User: The target is gas vesicle protein.

Target sequence: MANTRAHATPQSDAFLQFLVNLVNNGDGLQGIGVTLQMGGMLLGGTIISGADYFDRFADGFASALQADTDDRESVRRTLAELGDVFRLPQPVEPLPNYIHLSDALFFTTDGEPISEQPTLWRGRLSEVDGFVLGRLQPKG

Starting binder: GPKTLPELVQIALRAARLLVELARKGLGDPEERRQAMDVMIEINRFLRRYAPGDREANAELLRLAEKLLEAMPEERAKWDPAYEEEEFKARQ

All structures and binding effects here are computed estimates that only experiments could confirm.

Can R14M be regarded as beneficial for engaging the target?

Reply: No, it is predicted to be highly detrimental. Arg14, on the binder's first helix, forms a salt bridge with target Glu81. Neutral methionine cannot pair with that charge, which may be why the variant has no reliable docked position. The starting design remains the baseline.

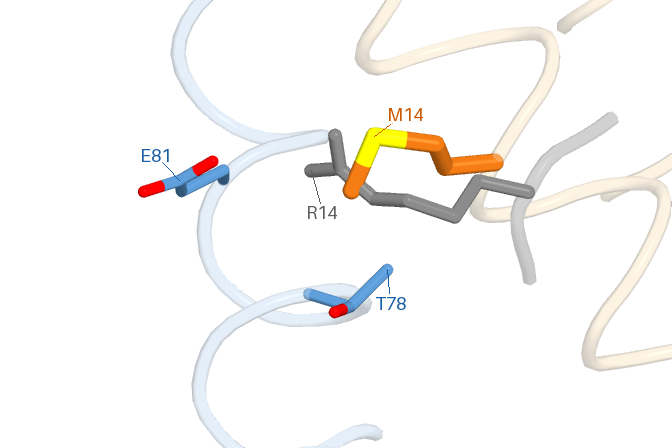
R14M beside target Thr78 and Glu81, with the old side chain gray, the new one orange and target residues blue. The close-ups each come from a single predicted structure, whose polar contacts are dashed; some don't hold up in repeat predictions, and the text doesn't count them.

User: True or false: with V39R, the binder holds the target as well as the baseline does.

Reply: False; predicted binding is far weaker. Val39, on the binder's second helix, rests against target Phe57, Phe61 and Leu79. With arginine, no convincing complex emerges, probably because a long, charged side chain suits this hydrophobic patch poorly.

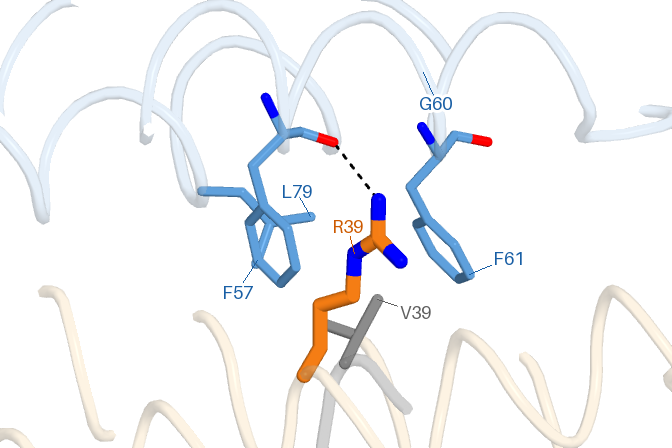
V39R with target Phe57, Gly60, Phe61 and Leu79.

User: Explain what L18M does to binding.

Reply: It greatly enhances predicted binding and becomes the baseline. On the binder's first helix, Met18 keeps leucine's contacts with target Val75 and Thr78 and adds Ser74, while binder Arg14 now meets target Thr78. The flexible, unbranched methionine may follow this surface more closely.

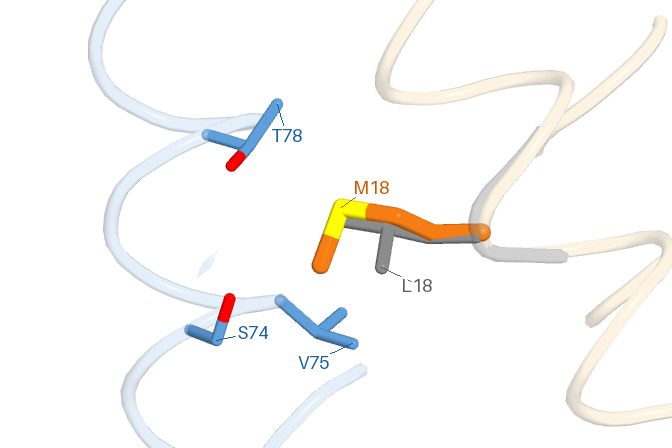
L18M with target Ser74, Val75 and Thr78.

User: Imagine a variant differing from the baseline only by Q35F. How would its affinity compare?

Reply: Its predicted affinity is much lower. Gln35, on the binder's second helix, lies against target Phe61, and phenylalanine also reaches Phe54, Phe57, Ala58 and Leu79. However, the binder shifts, gaining some packing along its first helix while its Lys3 loses a salt bridge to target Glu81. The ring may fit only at the expense of the wider interface.

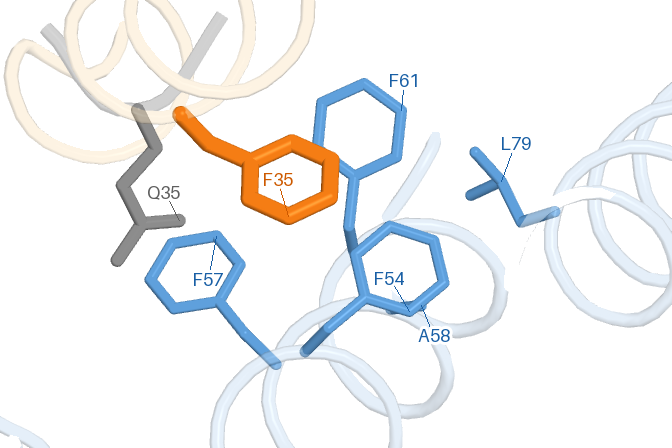
Q35F with target Phe54, Phe57, Ala58, Phe61 and Leu79, the old binder overlaid on the new pose.

User: Can E42R be considered beneficial?

Reply: No, it is computed to be very harmful. Glu42, on the binder's second helix, hydrogen-bonds to target Tyr53, touches Phe57 and forms a salt bridge with Arg122. Reversing the charge plausibly turns that attraction into repulsion, and the variant cannot be placed with confidence.

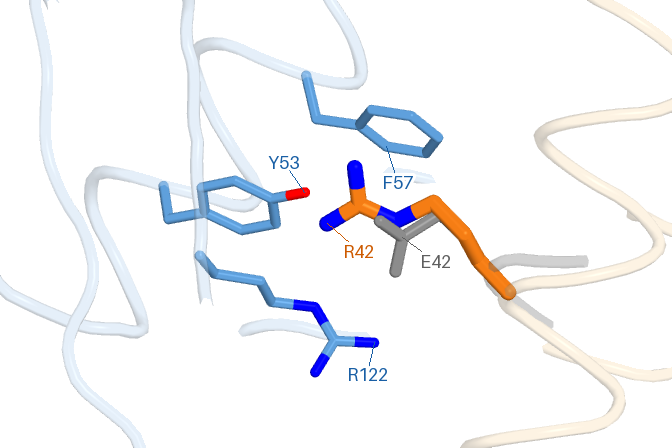
E42R overlaid on the earlier pose, with target Tyr53, Phe57 and Arg122.

User: True or false: E42G leaves binding as it is in the baseline.

Reply: False; it is expected to bind less well. Glycine gives up the glutamate's interactions, including the bridge to target Arg122, and only grazes target Phe86. The binder also shifts, suggesting that its Glu42 helps anchor the present arrangement.

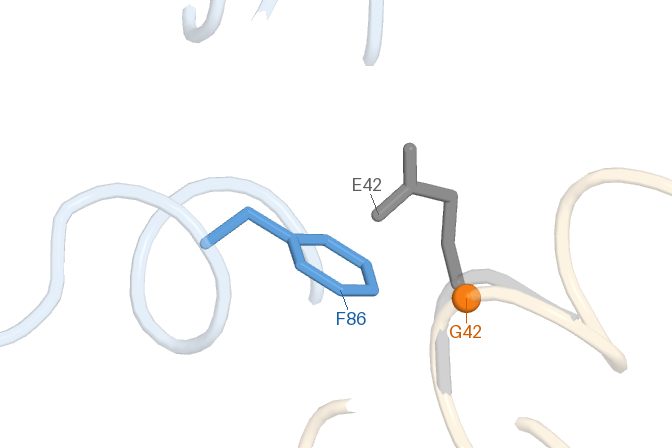
E42G with target Phe86, the old binder overlaid on the new pose.

User: What does V39F do to binding?

Reply: It severely impairs modelled binding, leaving no dependable pose. Phenylalanine is hydrophobic, like the valine that sits against target Phe57, Phe61 and Leu79, but much larger. Since arginine also fails here, limited room is a likely explanation.

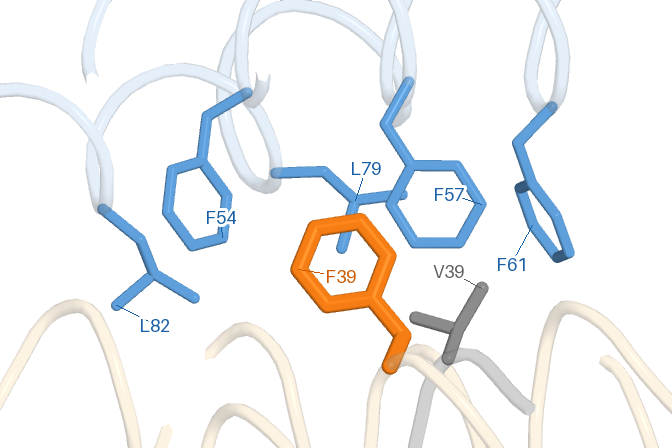
V39F with target Phe54, Phe57, Phe61, Leu79 and Leu82.

User: Suppose the only change is R14K. How would affinity compare?

Reply: Predicted affinity is roughly unchanged, so the binder keeps Arg14. In this baseline it leans on target Thr78, and lysine does the same. Given the earlier result with methionine, positive charge may matter more than the exact side chain.

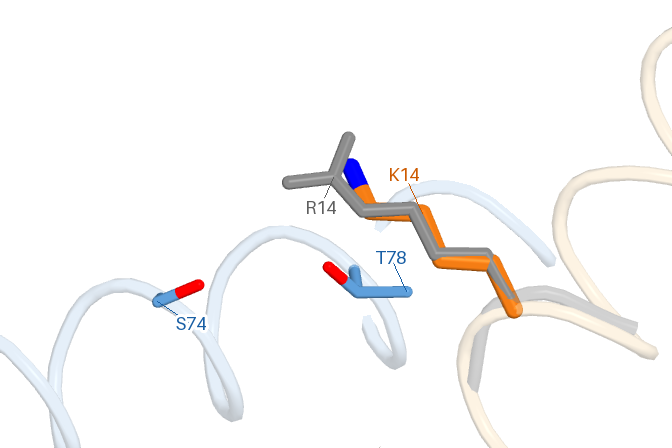
R14K with target Ser74 and Thr78.

User: Is Y50K beneficial for engaging the target?

Reply: No, it is predicted to be strongly detrimental. Tyr50, on the binder's second helix, covers target Val85 and Val92. Lysine instead touches target Leu88 and hydrogen-bonds to Gln90 as the binder shifts. These contacts apparently cannot replace an aromatic ring on a hydrophobic surface.

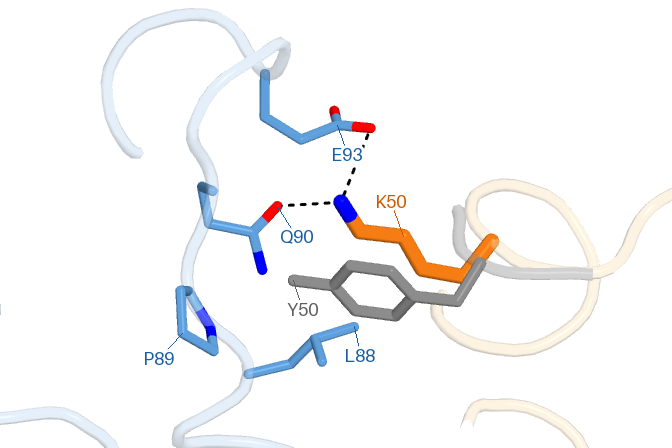
Y50K with target Leu88, Pro89, Gln90 and Glu93, the old binder overlaid on the new pose.

User: True or false: the L22F variant binds as well as the baseline.

Reply: False; computed binding is much poorer, with no well-defined complex. Leu22, on the binder's first helix, only brushes target Leu65 and Val75. Such light contacts do not explain so large a loss, though the rigid ring may be hard to accommodate.

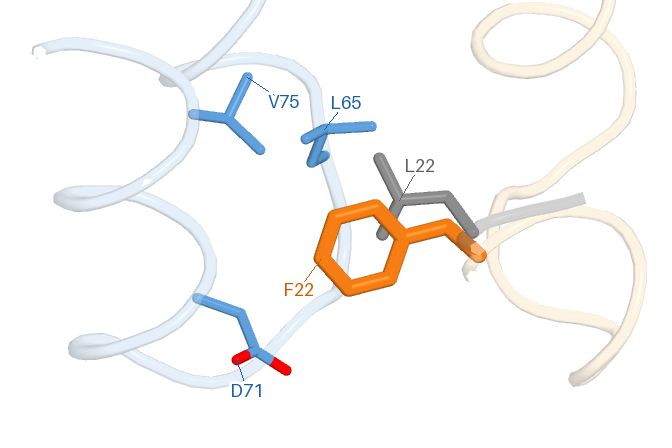
L22F overlaid on the earlier pose, with target Leu65, Asp71 and Val75.

User: Explain how A12N affects binding.

Reply: It enhances predicted binding and joins the baseline. Ala12, on the binder's first helix, hardly reaches target Leu82, whereas the longer asparagine rests against it. The binder shifts, settling its Ala15, Met18 and Leu22 onto target Leu82, Leu79 and Val75, respectively. This packing may outweigh the contacts lost with target Glu81 and Thr78, although similar rearrangements accompany some poorer variants.

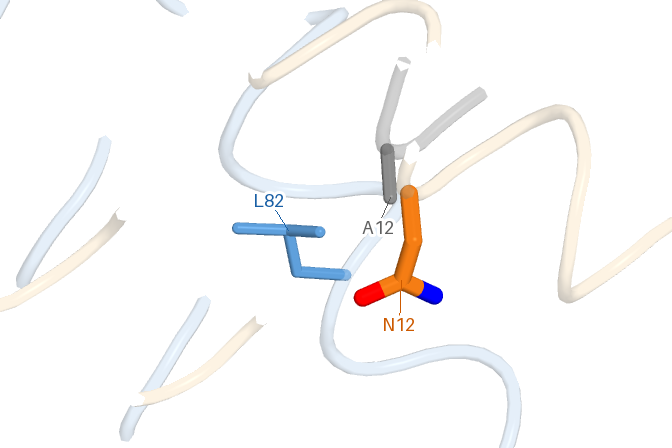
A12N with target Leu82.

User: Imagine the baseline with only E32R added. How would its affinity compare?

Reply: Modelled affinity is higher, and the mutation is carried forward. Glu32, on the binder's second helix, skims target Phe61, Ala64 and Leu65. Arginine lies more fully against Phe61 and Ala64, probably helped by its longer hydrocarbon stem. Meanwhile, binder Arg49 trades its salt bridge with target Glu93 for contact with Pro94 and a hydrogen bond to the Leu95 backbone.

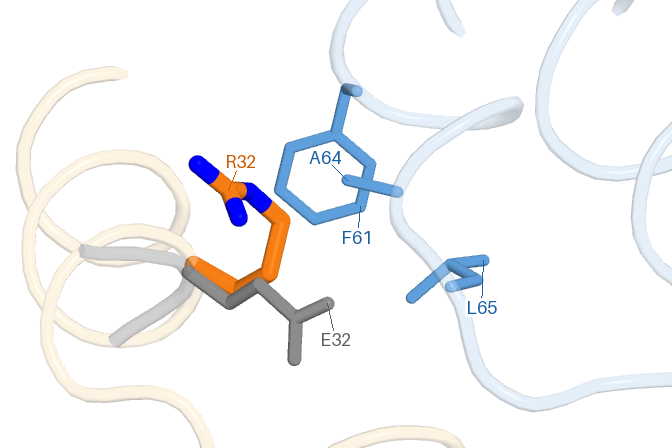
E32R with target Phe61, Ala64 and Leu65.

User: Can E42G be regarded as beneficial on this baseline?

Reply: Yes, it is now predicted to help, and it is kept. Binder Glu42 here hydrogen-bonds to target Tyr98 and pairs with Arg122. Glycine scarcely touches either, but binder Arg45 gains contact with target Arg124. The contacts do not fully explain the gain. The same mutation hurts before A12N and E32R are present, so its effect seems to depend on how the binder sits.

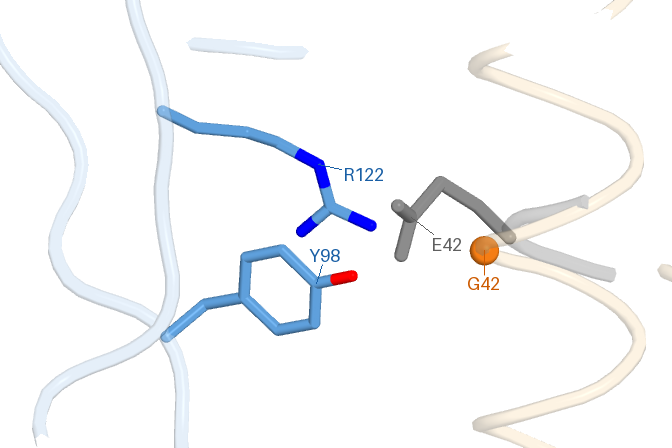
E42G with target Tyr98 and Arg122.

User: True or false: with G42L, binding matches the baseline.

Reply: False; it is predicted to bind less well, so glycine stays. Leucine adds packing against target Phe54 and Arg122, but its bulk may hinder the close approach that glycine allows.

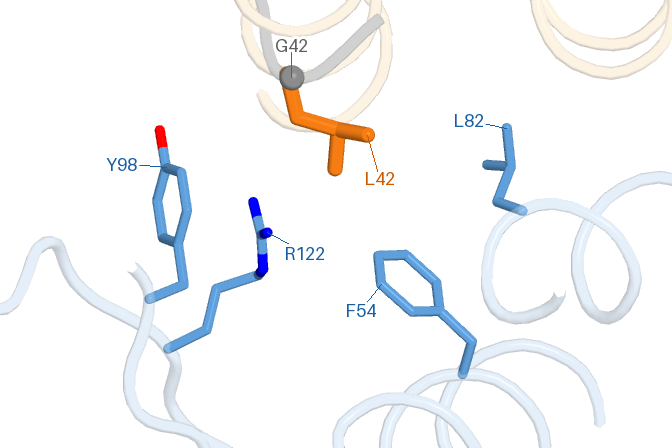
G42L with target Phe54, Leu82, Tyr98 and Arg122.

User: What does N12R do to binding?

Reply: It leaves predicted binding about the same, and the binder retains Asn12. Arginine still sits against target Leu82 and adds a hydrogen bond to its backbone. Binder Arg49 and Tyr50 exchange their hydrogen bonds to the target backbone for polar contacts with target Glu93, so gains and losses may cancel.

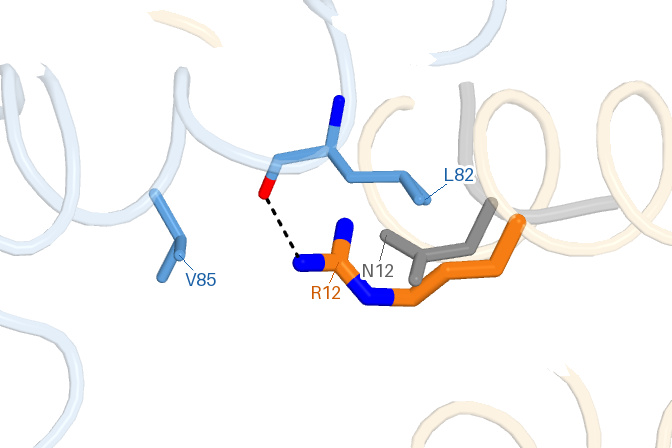
N12R with target Leu82 and Val85.

User: Picture a variant differing only by K89R. How would its affinity compare?

Reply: Expected affinity is comparable, and the baseline stands. Lys89, on the binder's fourth helix, lies near the likewise positive target Arg124. Arginine keeps that charge, presumably leaving any repulsion in place.

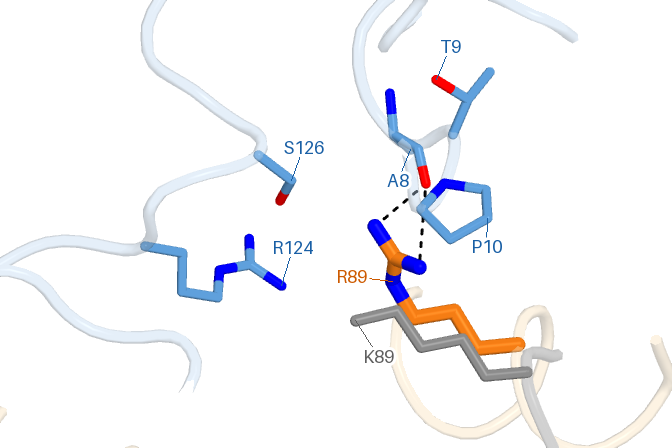
K89R with target Ala8, Thr9, Pro10, Arg124 and Ser126.

User: Which design is best overall?

Reply: The one carrying A12N+L18M+E32R+E42G, which is predicted to bind far better than the start and has a confidently modelled interface.

Its sequence: GPKTLPELVQINLRAARMLVELARKGLGDPERRRQAMDVMIGINRFLRRYAPGDREANAELLRLAEKLLEAMPEERAKWDPAYEEEEFKARQ

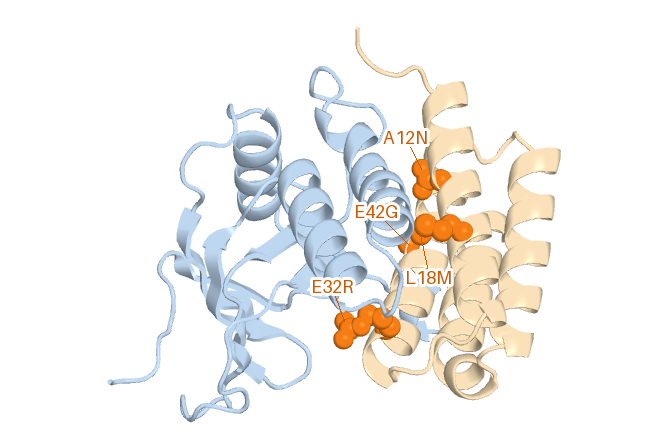
The final complex, with the target pale blue, the binder pale orange and side chains that differ from the start as orange spheres.

User: What does this target want from a binder?

Reply: The predictions favor closely fitted hydrophobic packing from two helices. On the binder's first, they favor flexible Met18 against target Val75, Thr78 and Leu79, leucine at 22, and asparagine or arginine at 12 to reach target Leu82. On the second, they favor long Arg32 beside target Phe61, compact Val39 against target Phe57, and aromatic Tyr50 on the target loop around Val92. Positive binder residues complement the target's acidic ones, with Lys3 meeting Asp84 and Arg14 meeting Glu81.

They disfavor phenylalanine at binder positions 22, 35 and 39, arginine at 39, methionine at 14 and lysine at 50. Position 42 depends on context: glutamate is preferred in the earlier pose and glycine in the later one, while arginine and leucine each lower predicted binding where tried.